An aspartate on a surface loop marked the centre of this site, offering a binder both a negative charge and a stretch of backbone to pair with. The target was a type 1 glutamine amidotransferase-like domain-containing protein from an unclassified Clostridium, and the starting design was a helical minibinder of 71 residues.

Target sequence: MYKLLLTSAGFENPKVGNEFLKLINNNPSIVKVLFIPTASRTEDELYYVEESRKELLDVGIKEENIIIYNLDYTISNDVLDKISVVYVCGGNTFYLLNKIREVKFDSVLNKLMQSGVIYVGASAGSLVVGPNINIPDYSDSNDICISDFNGLNITDIVVVPHYSDRQKEIIDEAKKNTKYPIVPLTDSQALLIMHGNITIIE

Starting design: SSSSSSSSSGMSAAELRRLLKRGREIIEALKEKKTVSESSLRFMMKLLESNDNPDVRDAADELEDALASRN

Predicted structure:
Amino acid sequence: MYKLLLTSAGFENPKVGNEFLKLINNNPSIVKVLFIPTASRTEDELYYVEESRKELLDVGIKEENIIIYNLDYTISNDVLDKISVVYVCGGNTFYLLNKIREVKFDSVLNKLMQSGVIYVGASAGSLVVGPNINIPDYSDSNDICISDFNGLNITDIVVVPHYSDRQKEIIDEAKKNTKYPIVPLTDSQALLIMHGNITIIE
Amino acid sequence: SSSSSSSSSGMSAAELRRLLKRGREIIEALKEKKTVSESSLRFMMKLLESNDNPDVRDAADELEDALASRN
Repeated sequence: MYKLLLTSAGFENPKVGNEFLKLINNNPSIVKVLFIPTASRTEDELYYVEESRKELLDVGIKEENIIIYNLDYTISNDVLDKISVVYVCGGNTFYLLNKIREVKFDSVLNKLMQSGVIYVGASAGSLVVGPNINIPDYSDSNDICISDFNGLNITDIVVVPHYSDRQKEIIDEAKKNTKYPIVPLTDSQALLIMHGNITIIE
Repeated sequence: SSSSSSSSSGMSAAELRRLLKRGREIIEALKEKKTVSESSLRFMMKLLESNDNPDVRDAADELEDALASRN
């Protein structure tokens, strides 16, 4: 019964932001977002974190309702109170997965989603919730040298973000060699998973 | 100016406020015996030790004290 909006480039395409509004019943002024920017480490990535925050403001989320959580320590129930959305930014997927594991956020995320909290991912945030983060032709560096590439398994779908037509042959070949459905997303697309249904937003 | 570029740590006032806020949250998490990310600890120690700002030096001292008290 999980609700996931898995994006490549967040709400760059306004149709993705409109779908987000539908998911929150067009009530953005009362929605609290747990905003996780941890995947971003470089100045370029941090620029896109600020763009993600602005996109939430643009659809009507109040600034005081955007709760930043850097995965620095185990999160307390006080912070989780009345969270309606978990938003996970892009950046380095290997680093993100490592930080989630270090503070055991995977169990917290499962509890939040079981209670009806909506998950929104951008780029790395869309990949990390799948079954495996080691996708073909991926630009992220495993500079922290993790050896366990299993994702959070919130979905059995492997999202490949930032898809371009140049990757078609590599992605088609990867689909033959894996048990997992692979869904490539261009920066204008998102994947909505809700009530057992899978929809491409474009 | 040229003198700031020769001695600069490169951090804006807004970045500094965010650094200190994040550092204090980690210090409080340590005092409360929460599990703290080892990656975050290494990162914060590096940043706090490399800056001459008095508030940053105070935060570095507090973090060292919290680490020394950790069981």

All structures and all gains or losses in binding were computed, and none was checked by measurement.

The aspartate, target Asp72, formed a salt bridge with binder Arg22, a backbone hydrogen bond with binder Ser37 and a further hydrogen bond with binder Ser40. Beside it, target Tyr73 met the binder's first helix, and target Thr74 met the loop that followed. Every substitution below was in the binder, and each step was compared with the working design, the best found up to that point.

## Step 1: Positions 12, 34, 35 and 58

The substitutions were Ser12→Thr, Lys34→Leu, Thr35→Glu and Asp58→Lys. Thr35 had packed against target Thr74 and paired with its backbone, Lys34 had grazed the same loop, and the other two had no lasting contact.

Predicted binding was greatly reduced, and the variant could not be placed reliably on the target. No single substitution could be blamed, and the starting design stayed.

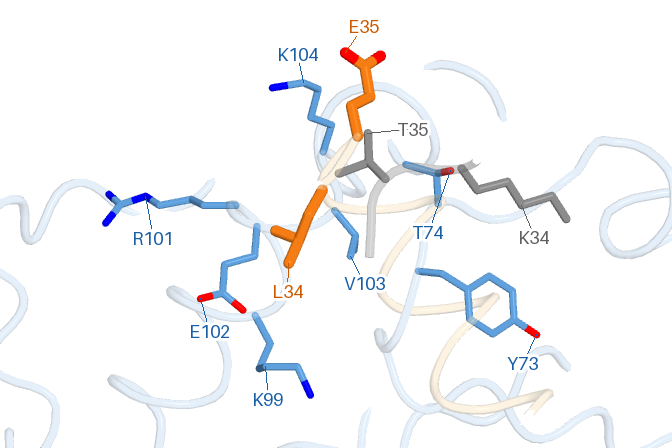
Thr35→Glu and Lys34→Leu near target Tyr73, Thr74 and Glu102, with old side chains gray, new ones orange and target residues blue. The close-ups each come from a single predicted structure, whose polar contacts are dashed; the text counts only contacts that most of the models share.

## Step 2: Positions 25, 26, 29 and 38

This step combined Glu25→Arg, Ile26→Leu, Ala29→Leu and Glu38→Lys. Glu25 and Ala29 had rested on target Tyr73 and Ile26 on target Asp72, while Glu38 had only brushed target Glu102.

The variant was dropped, with predicted binding sharply reduced and no dependable pose. Larger side chains may have crowded Tyr73, although two charge reversals clouded that reading.

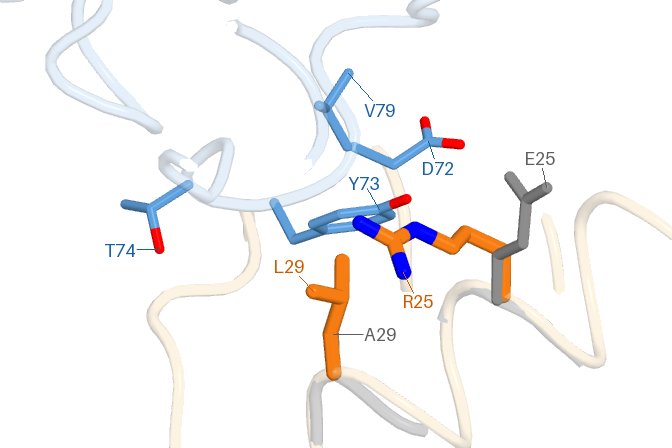
Glu25→Arg and Ala29→Leu near target Asp72, Tyr73 and Thr74.

## Step 3: Position 12

Ser12→Thr was tested alone, at a loop position with no stable target contact.

Predicted binding was essentially unchanged, and serine stayed. Threonine made no lasting contact either, which suggested that the loss in step 1 involved the other substitutions.

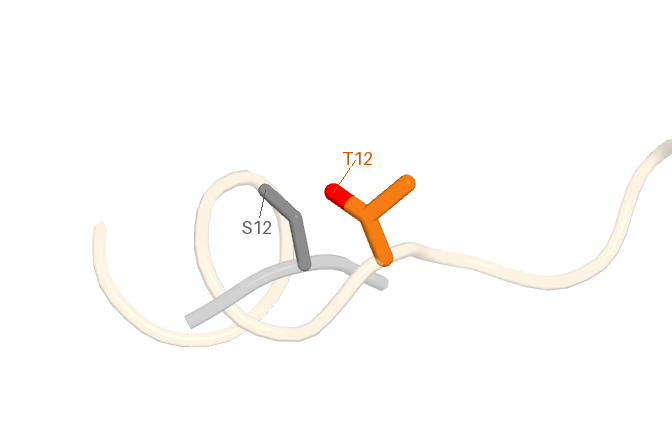
Ser12→Thr, with no target residue near enough to draw.

## Step 4: Positions 22, 25, 26 and 36

Arg22→Glu, Glu25→Asp, Ile26→Val and Val36→Ala came together. Besides its salt bridge, Arg22 had packed on target Asn70 and lain near the like charge of target Lys99. Glu25 had touched target Tyr73, Ile26 target Asp72, and Val36 both of them lightly.

Predicted binding was strongly reduced, and the set was discarded. No convincing complex emerged. An acid facing Asp72 was a plausible cause, but the three shorter side chains could also have loosened the packing.

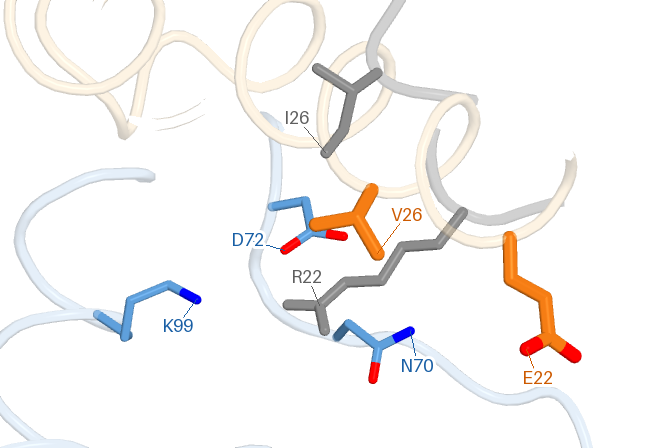
Arg22→Glu and Ile26→Val near target Asn70, Asp72 and Lys99.

## Step 5: Positions 22, 26, 34 and 36

Next came Arg22→Asn, Ile26→Leu, Lys34→Met and Val36→Ile. Arg22 and Ile26 had both engaged target Asp72, while Lys34 and Val36 had skimmed its loop.

The working design stayed, because predicted binding was greatly reduced. The variant found no settled position. As in step 4, the arginine's salt bridge had been removed, a suggestive pattern that neither step isolated.

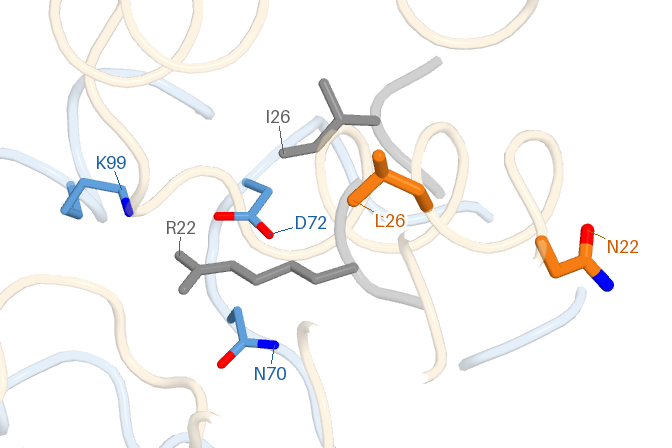
Arg22→Asn and Ile26→Leu beside target Asn70, Asp72 and Lys99.

## Step 6: Positions 25 and 35 to 37

The substitutions were Glu25→Tyr, Thr35→Glu, Val36→Glu and Ser37→Asn. Glu25 had lain on target Tyr73, and the other three had run along that loop. Ser37 had also packed against target Asp72, Lys99 and Glu102, and hydrogen-bonded to the last.

Predicted binding was heavily reduced, and nothing was kept. The pose was uncertain. Replacing three consecutive residues may have disturbed the backbone pairing with the target.

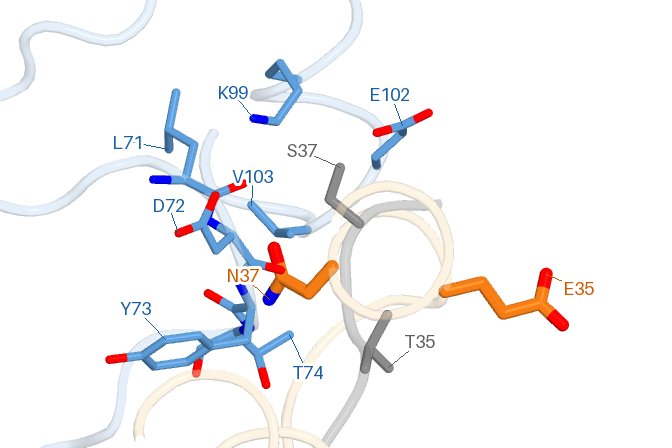
Ser37→Asn and Thr35→Glu near target Asp72, Thr74, Lys99 and Glu102.

## Step 7: Positions 14, 18, 35 and 43

This step joined Ala14→Arg, Arg18→His, Thr35→Glu and Phe43→Glu. Of the old residues, only Thr35 had held a steady contact, with target Thr74.

Predicted binding was improved, and all four entered the working design.

The pose shifted and the interface spread onto a target helix. Binder Arg14 packed on target Glu43, Leu46 and Tyr47 and formed a salt bridge with that glutamate, while binder His18 lay against Leu46. Arginine suited this patch, since its long stem can cover nonpolar surface while its tip meets an acid. Binder Ser12 and Glu15 also gained hydrogen bonds to target Glu43.

Elsewhere, the binder's own Glu43 packed on target Tyr95 and hydrogen-bonded to it, and binder Arg22 bonded to that tyrosine too. Binder Glu35 retained the backbone bond to target Thr74, so it was unlikely to have been the sole problem in steps 1 and 6. Binder Ser37 lost its packing. The broader interface probably explained the gain, but the credit belonged to the set.

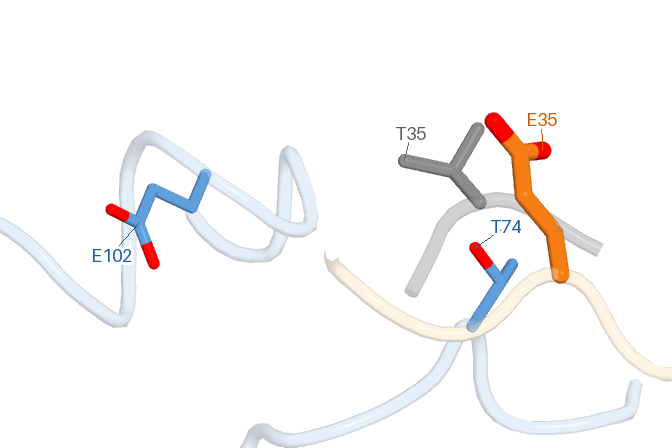
Thr35→Glu near target Thr74 and Glu102.

## Step 8: Position 37

Ser37→Tyr replaced a residue that had bonded to the backbone of target Asp72 and to target Glu102.

Predicted binding was sharply reduced, so serine stayed. No reliable pose remained, probably because the ring was too large for the space between those target residues.

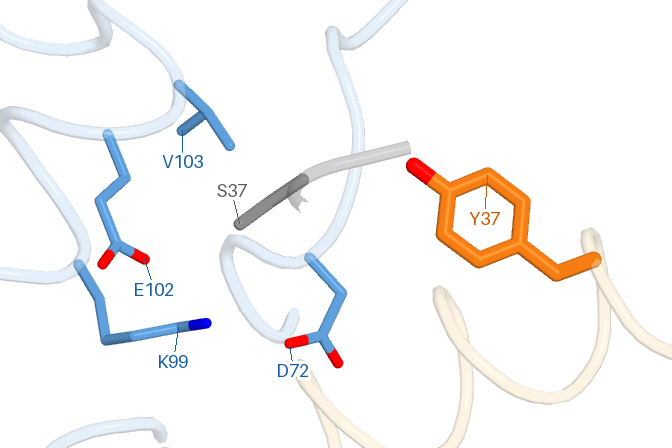
Ser37→Tyr among target Asp72, Lys99, Glu102 and Val103.

## Step 9: Position 26

Ile26→Arg altered a side chain that had packed on target Asp72.

The substitution was rejected, as predicted binding was greatly reduced. The binder no longer docked convincingly. A nearby acid was apparently not enough to favor arginine, which may have fitted poorly or been repelled by binder Arg22.

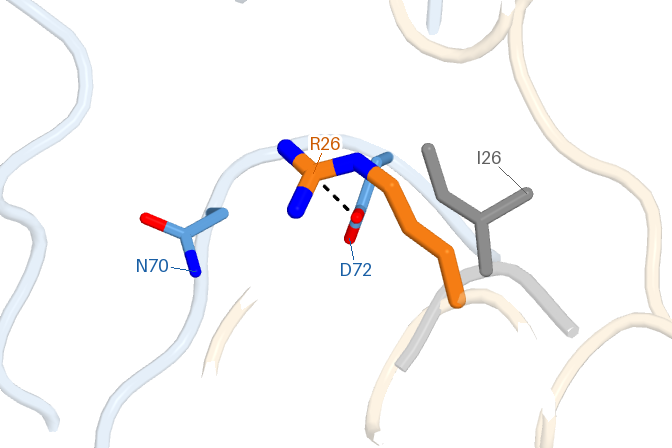
Ile26→Arg near target Asn70 and Asp72.

## Step 10: Position 15

Glu15→Arg reversed the charge of a residue that had packed on target Thr42 and Glu43 and hydrogen-bonded to the latter's backbone.

Predicted binding was much reduced, and glutamate stayed. The pose became unreliable. A carboxylate can accept a hydrogen bond from a backbone NH, whereas arginine's side chain cannot, which may have mattered more than the target's acidic side chain.

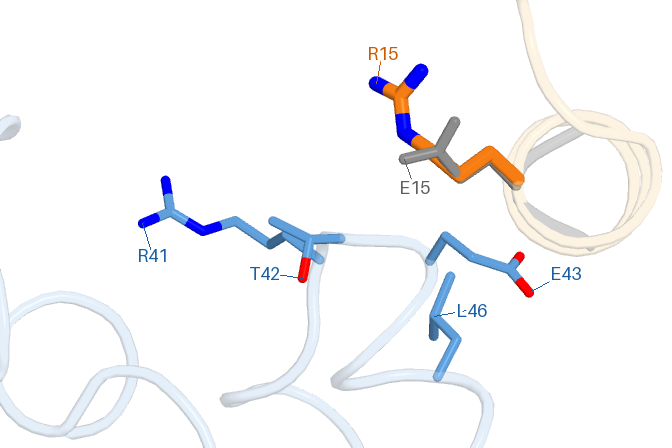
Glu15→Arg near target Arg41, Thr42, Glu43 and Leu46.

## Step 11: Position 35

Glu35→Leu changed a residue whose only steady contact had been a backbone bond to target Thr74.

Predicted binding was strongly reduced, with no trustworthy pose, and glutamate was retained. The contacts did not explain this, since leucine has the same backbone. Both tolerated residues here, threonine and glutamate, were polar.

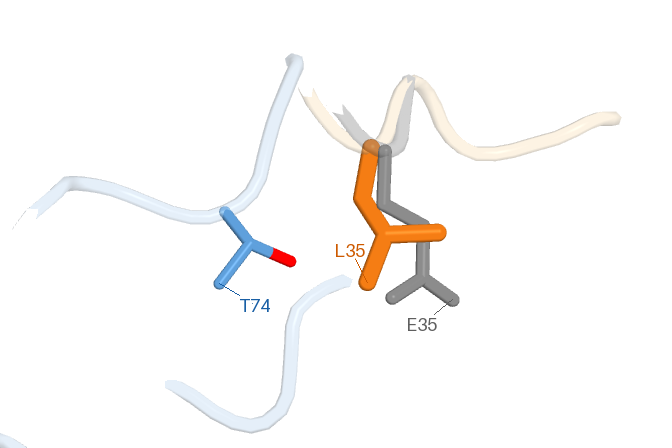
Glu35→Leu beside target Thr74.

## Step 12: Position 37

Ser37→Val exchanged the serine that had hydrogen-bonded to target Glu102 and to the backbone of target Asp72.

Valine improved predicted binding and was carried forward. It kept the backbone bond and traded the bond to Glu102 for packing on target Asp72, Glu102 and Val103. Being small and branched, it probably filled a space that serine left partly empty and tyrosine overfilled.

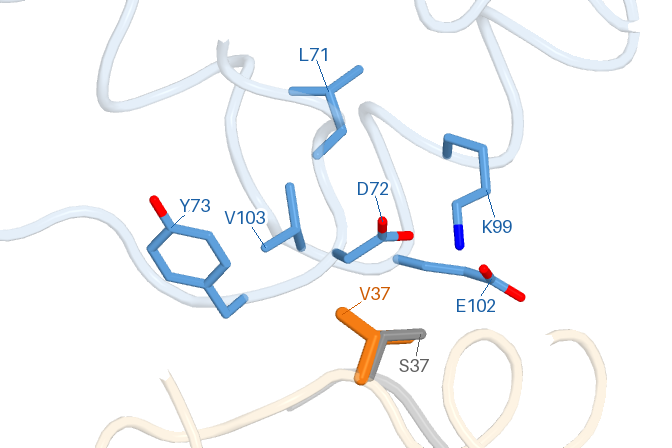
Ser37→Val among target Asp72, Lys99, Glu102 and Val103.

## Step 13: Positions 29, 35, 36 and 43

Ala29→Leu, Glu35→Gln, Val36→Leu and Glu43→Lys were made together. Ala29 had packed on target Tyr73, Glu35 had paired with target Thr74, and Val36 had grazed that loop. Binder Glu43 had packed on and bonded to target Tyr95.

Predicted binding was greatly reduced, and all four were dropped. No clear pose was found. Lysine may have been repelled by target Lys99, or leucine may have crowded Tyr73, as suspected in step 2.

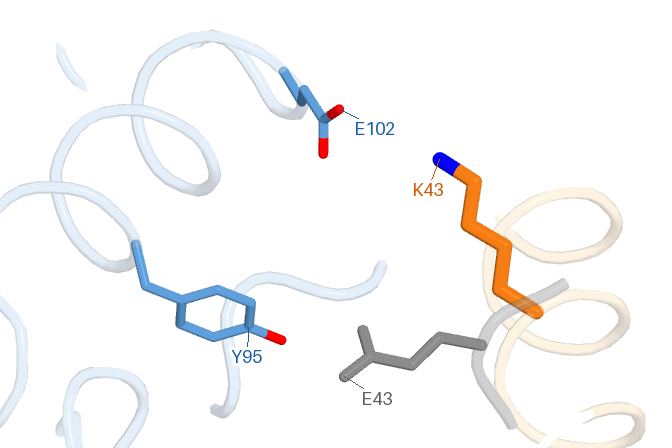
Binder Glu43→Lys near target Tyr95 and Glu102.

## Step 14: Position 25

Glu25→Asn shortened a side chain that by then hydrogen-bonded to target Asn70.

Predicted binding was improved, and asparagine joined the working design. It made only glancing contact with target Ile68, Asn70 and Tyr73, but binder His18 gained packing on target Val49 and a hydrogen bond to target Glu50. The benefit seemed indirect: a shorter, neutral residue may have let the helix settle more closely.

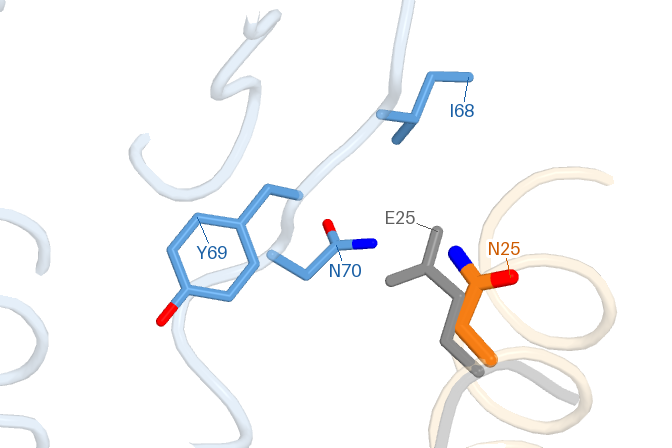
Glu25→Asn near target Ile68, Tyr69 and Asn70.

## Step 15: Position 43

Binder Glu43→Ile replaced a residue that had packed on and bonded to target Tyr95, and by then also formed a salt bridge with target Lys99.

Glutamate stayed, since predicted binding was sharply reduced. The variant lacked a credible pose. Isoleucine could make neither polar interaction, nor could the original phenylalanine, which suggested that the carboxylate had become important in the shifted interface.

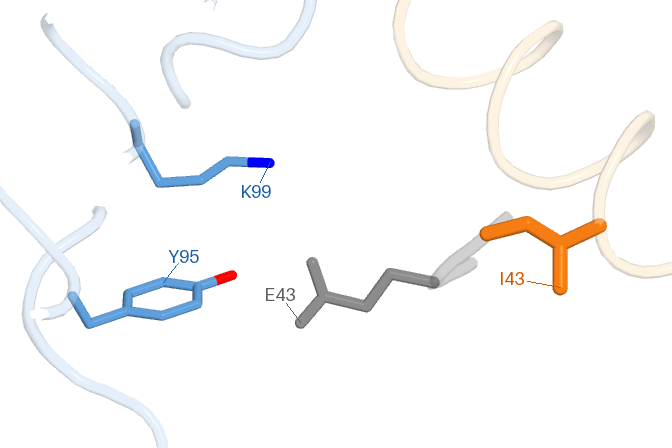
Binder Glu43→Ile near target Tyr95 and Lys99.

## Step 16: Position 47

Leu47→Lys changed a residue in the binder's second helix that had no steady target contact.

Predicted binding was greatly reduced, and leucine stayed. The binder could not be positioned with confidence. Interface contacts offered no explanation, but a charge here may have disrupted packing between the binder's own helices.

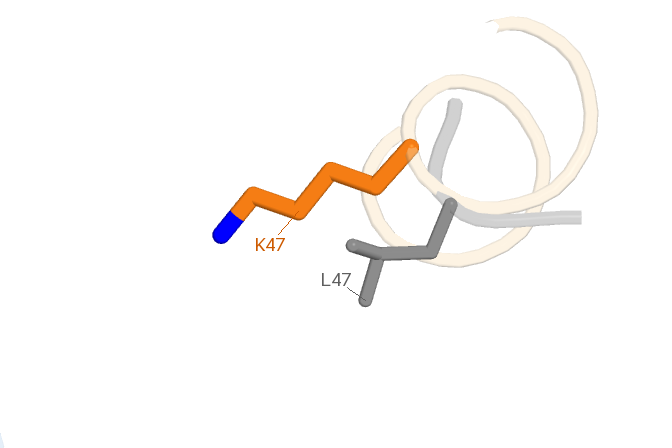
Leu47→Lys, with no target residue close enough to show.

## What the target favored

The best design overall came from step 14 and carried Ala14→Arg, Arg18→His, Glu25→Asn, Thr35→Glu, Ser37→Val and Phe43→Glu. Its predicted binding was greatly improved over the start, and its interface was modelled with confidence.

Final design: SSSSSSSSSGMSARELRHLLKRGRNIIEALKEKKEVVESSLREMMKLLESNDNPDVRDAADELEDALASRN

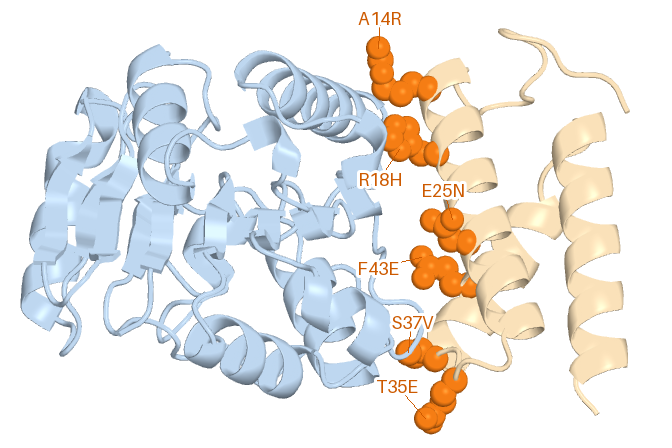
The final complex, with the target pale blue, the binder pale orange and side chains that differ from the start as orange spheres.

The predictions favored a binder that held three regions. Along the target loop from Asp72 to Thr74, binder positions 35 and 37 supplied backbone pairing, with a polar residue preferred at 35 and a small, branched one at 37. Binder Arg22, Ile26 and Ser40 surrounded Asp72, Ala29 rested on Tyr73, and short, neutral asparagine outperformed glutamate at 25.

On the target helix from Glu43 to Glu50, binder Arg14 and Arg17 met the acids, His18 covered Leu46 and Val49, and Glu15 bonded to the backbone. At target Tyr95 and Lys99, the predictions favored an acid at binder position 43.

The clearest things to avoid, each having reduced predicted binding on its own, were arginine at binder position 15 or 26, leucine at 35, a bulky ring at 37, isoleucine at 43 and lysine at 47. Removing Arg22 or enlarging Ala29 also looked unfavorable, although those changes were tested only in combination.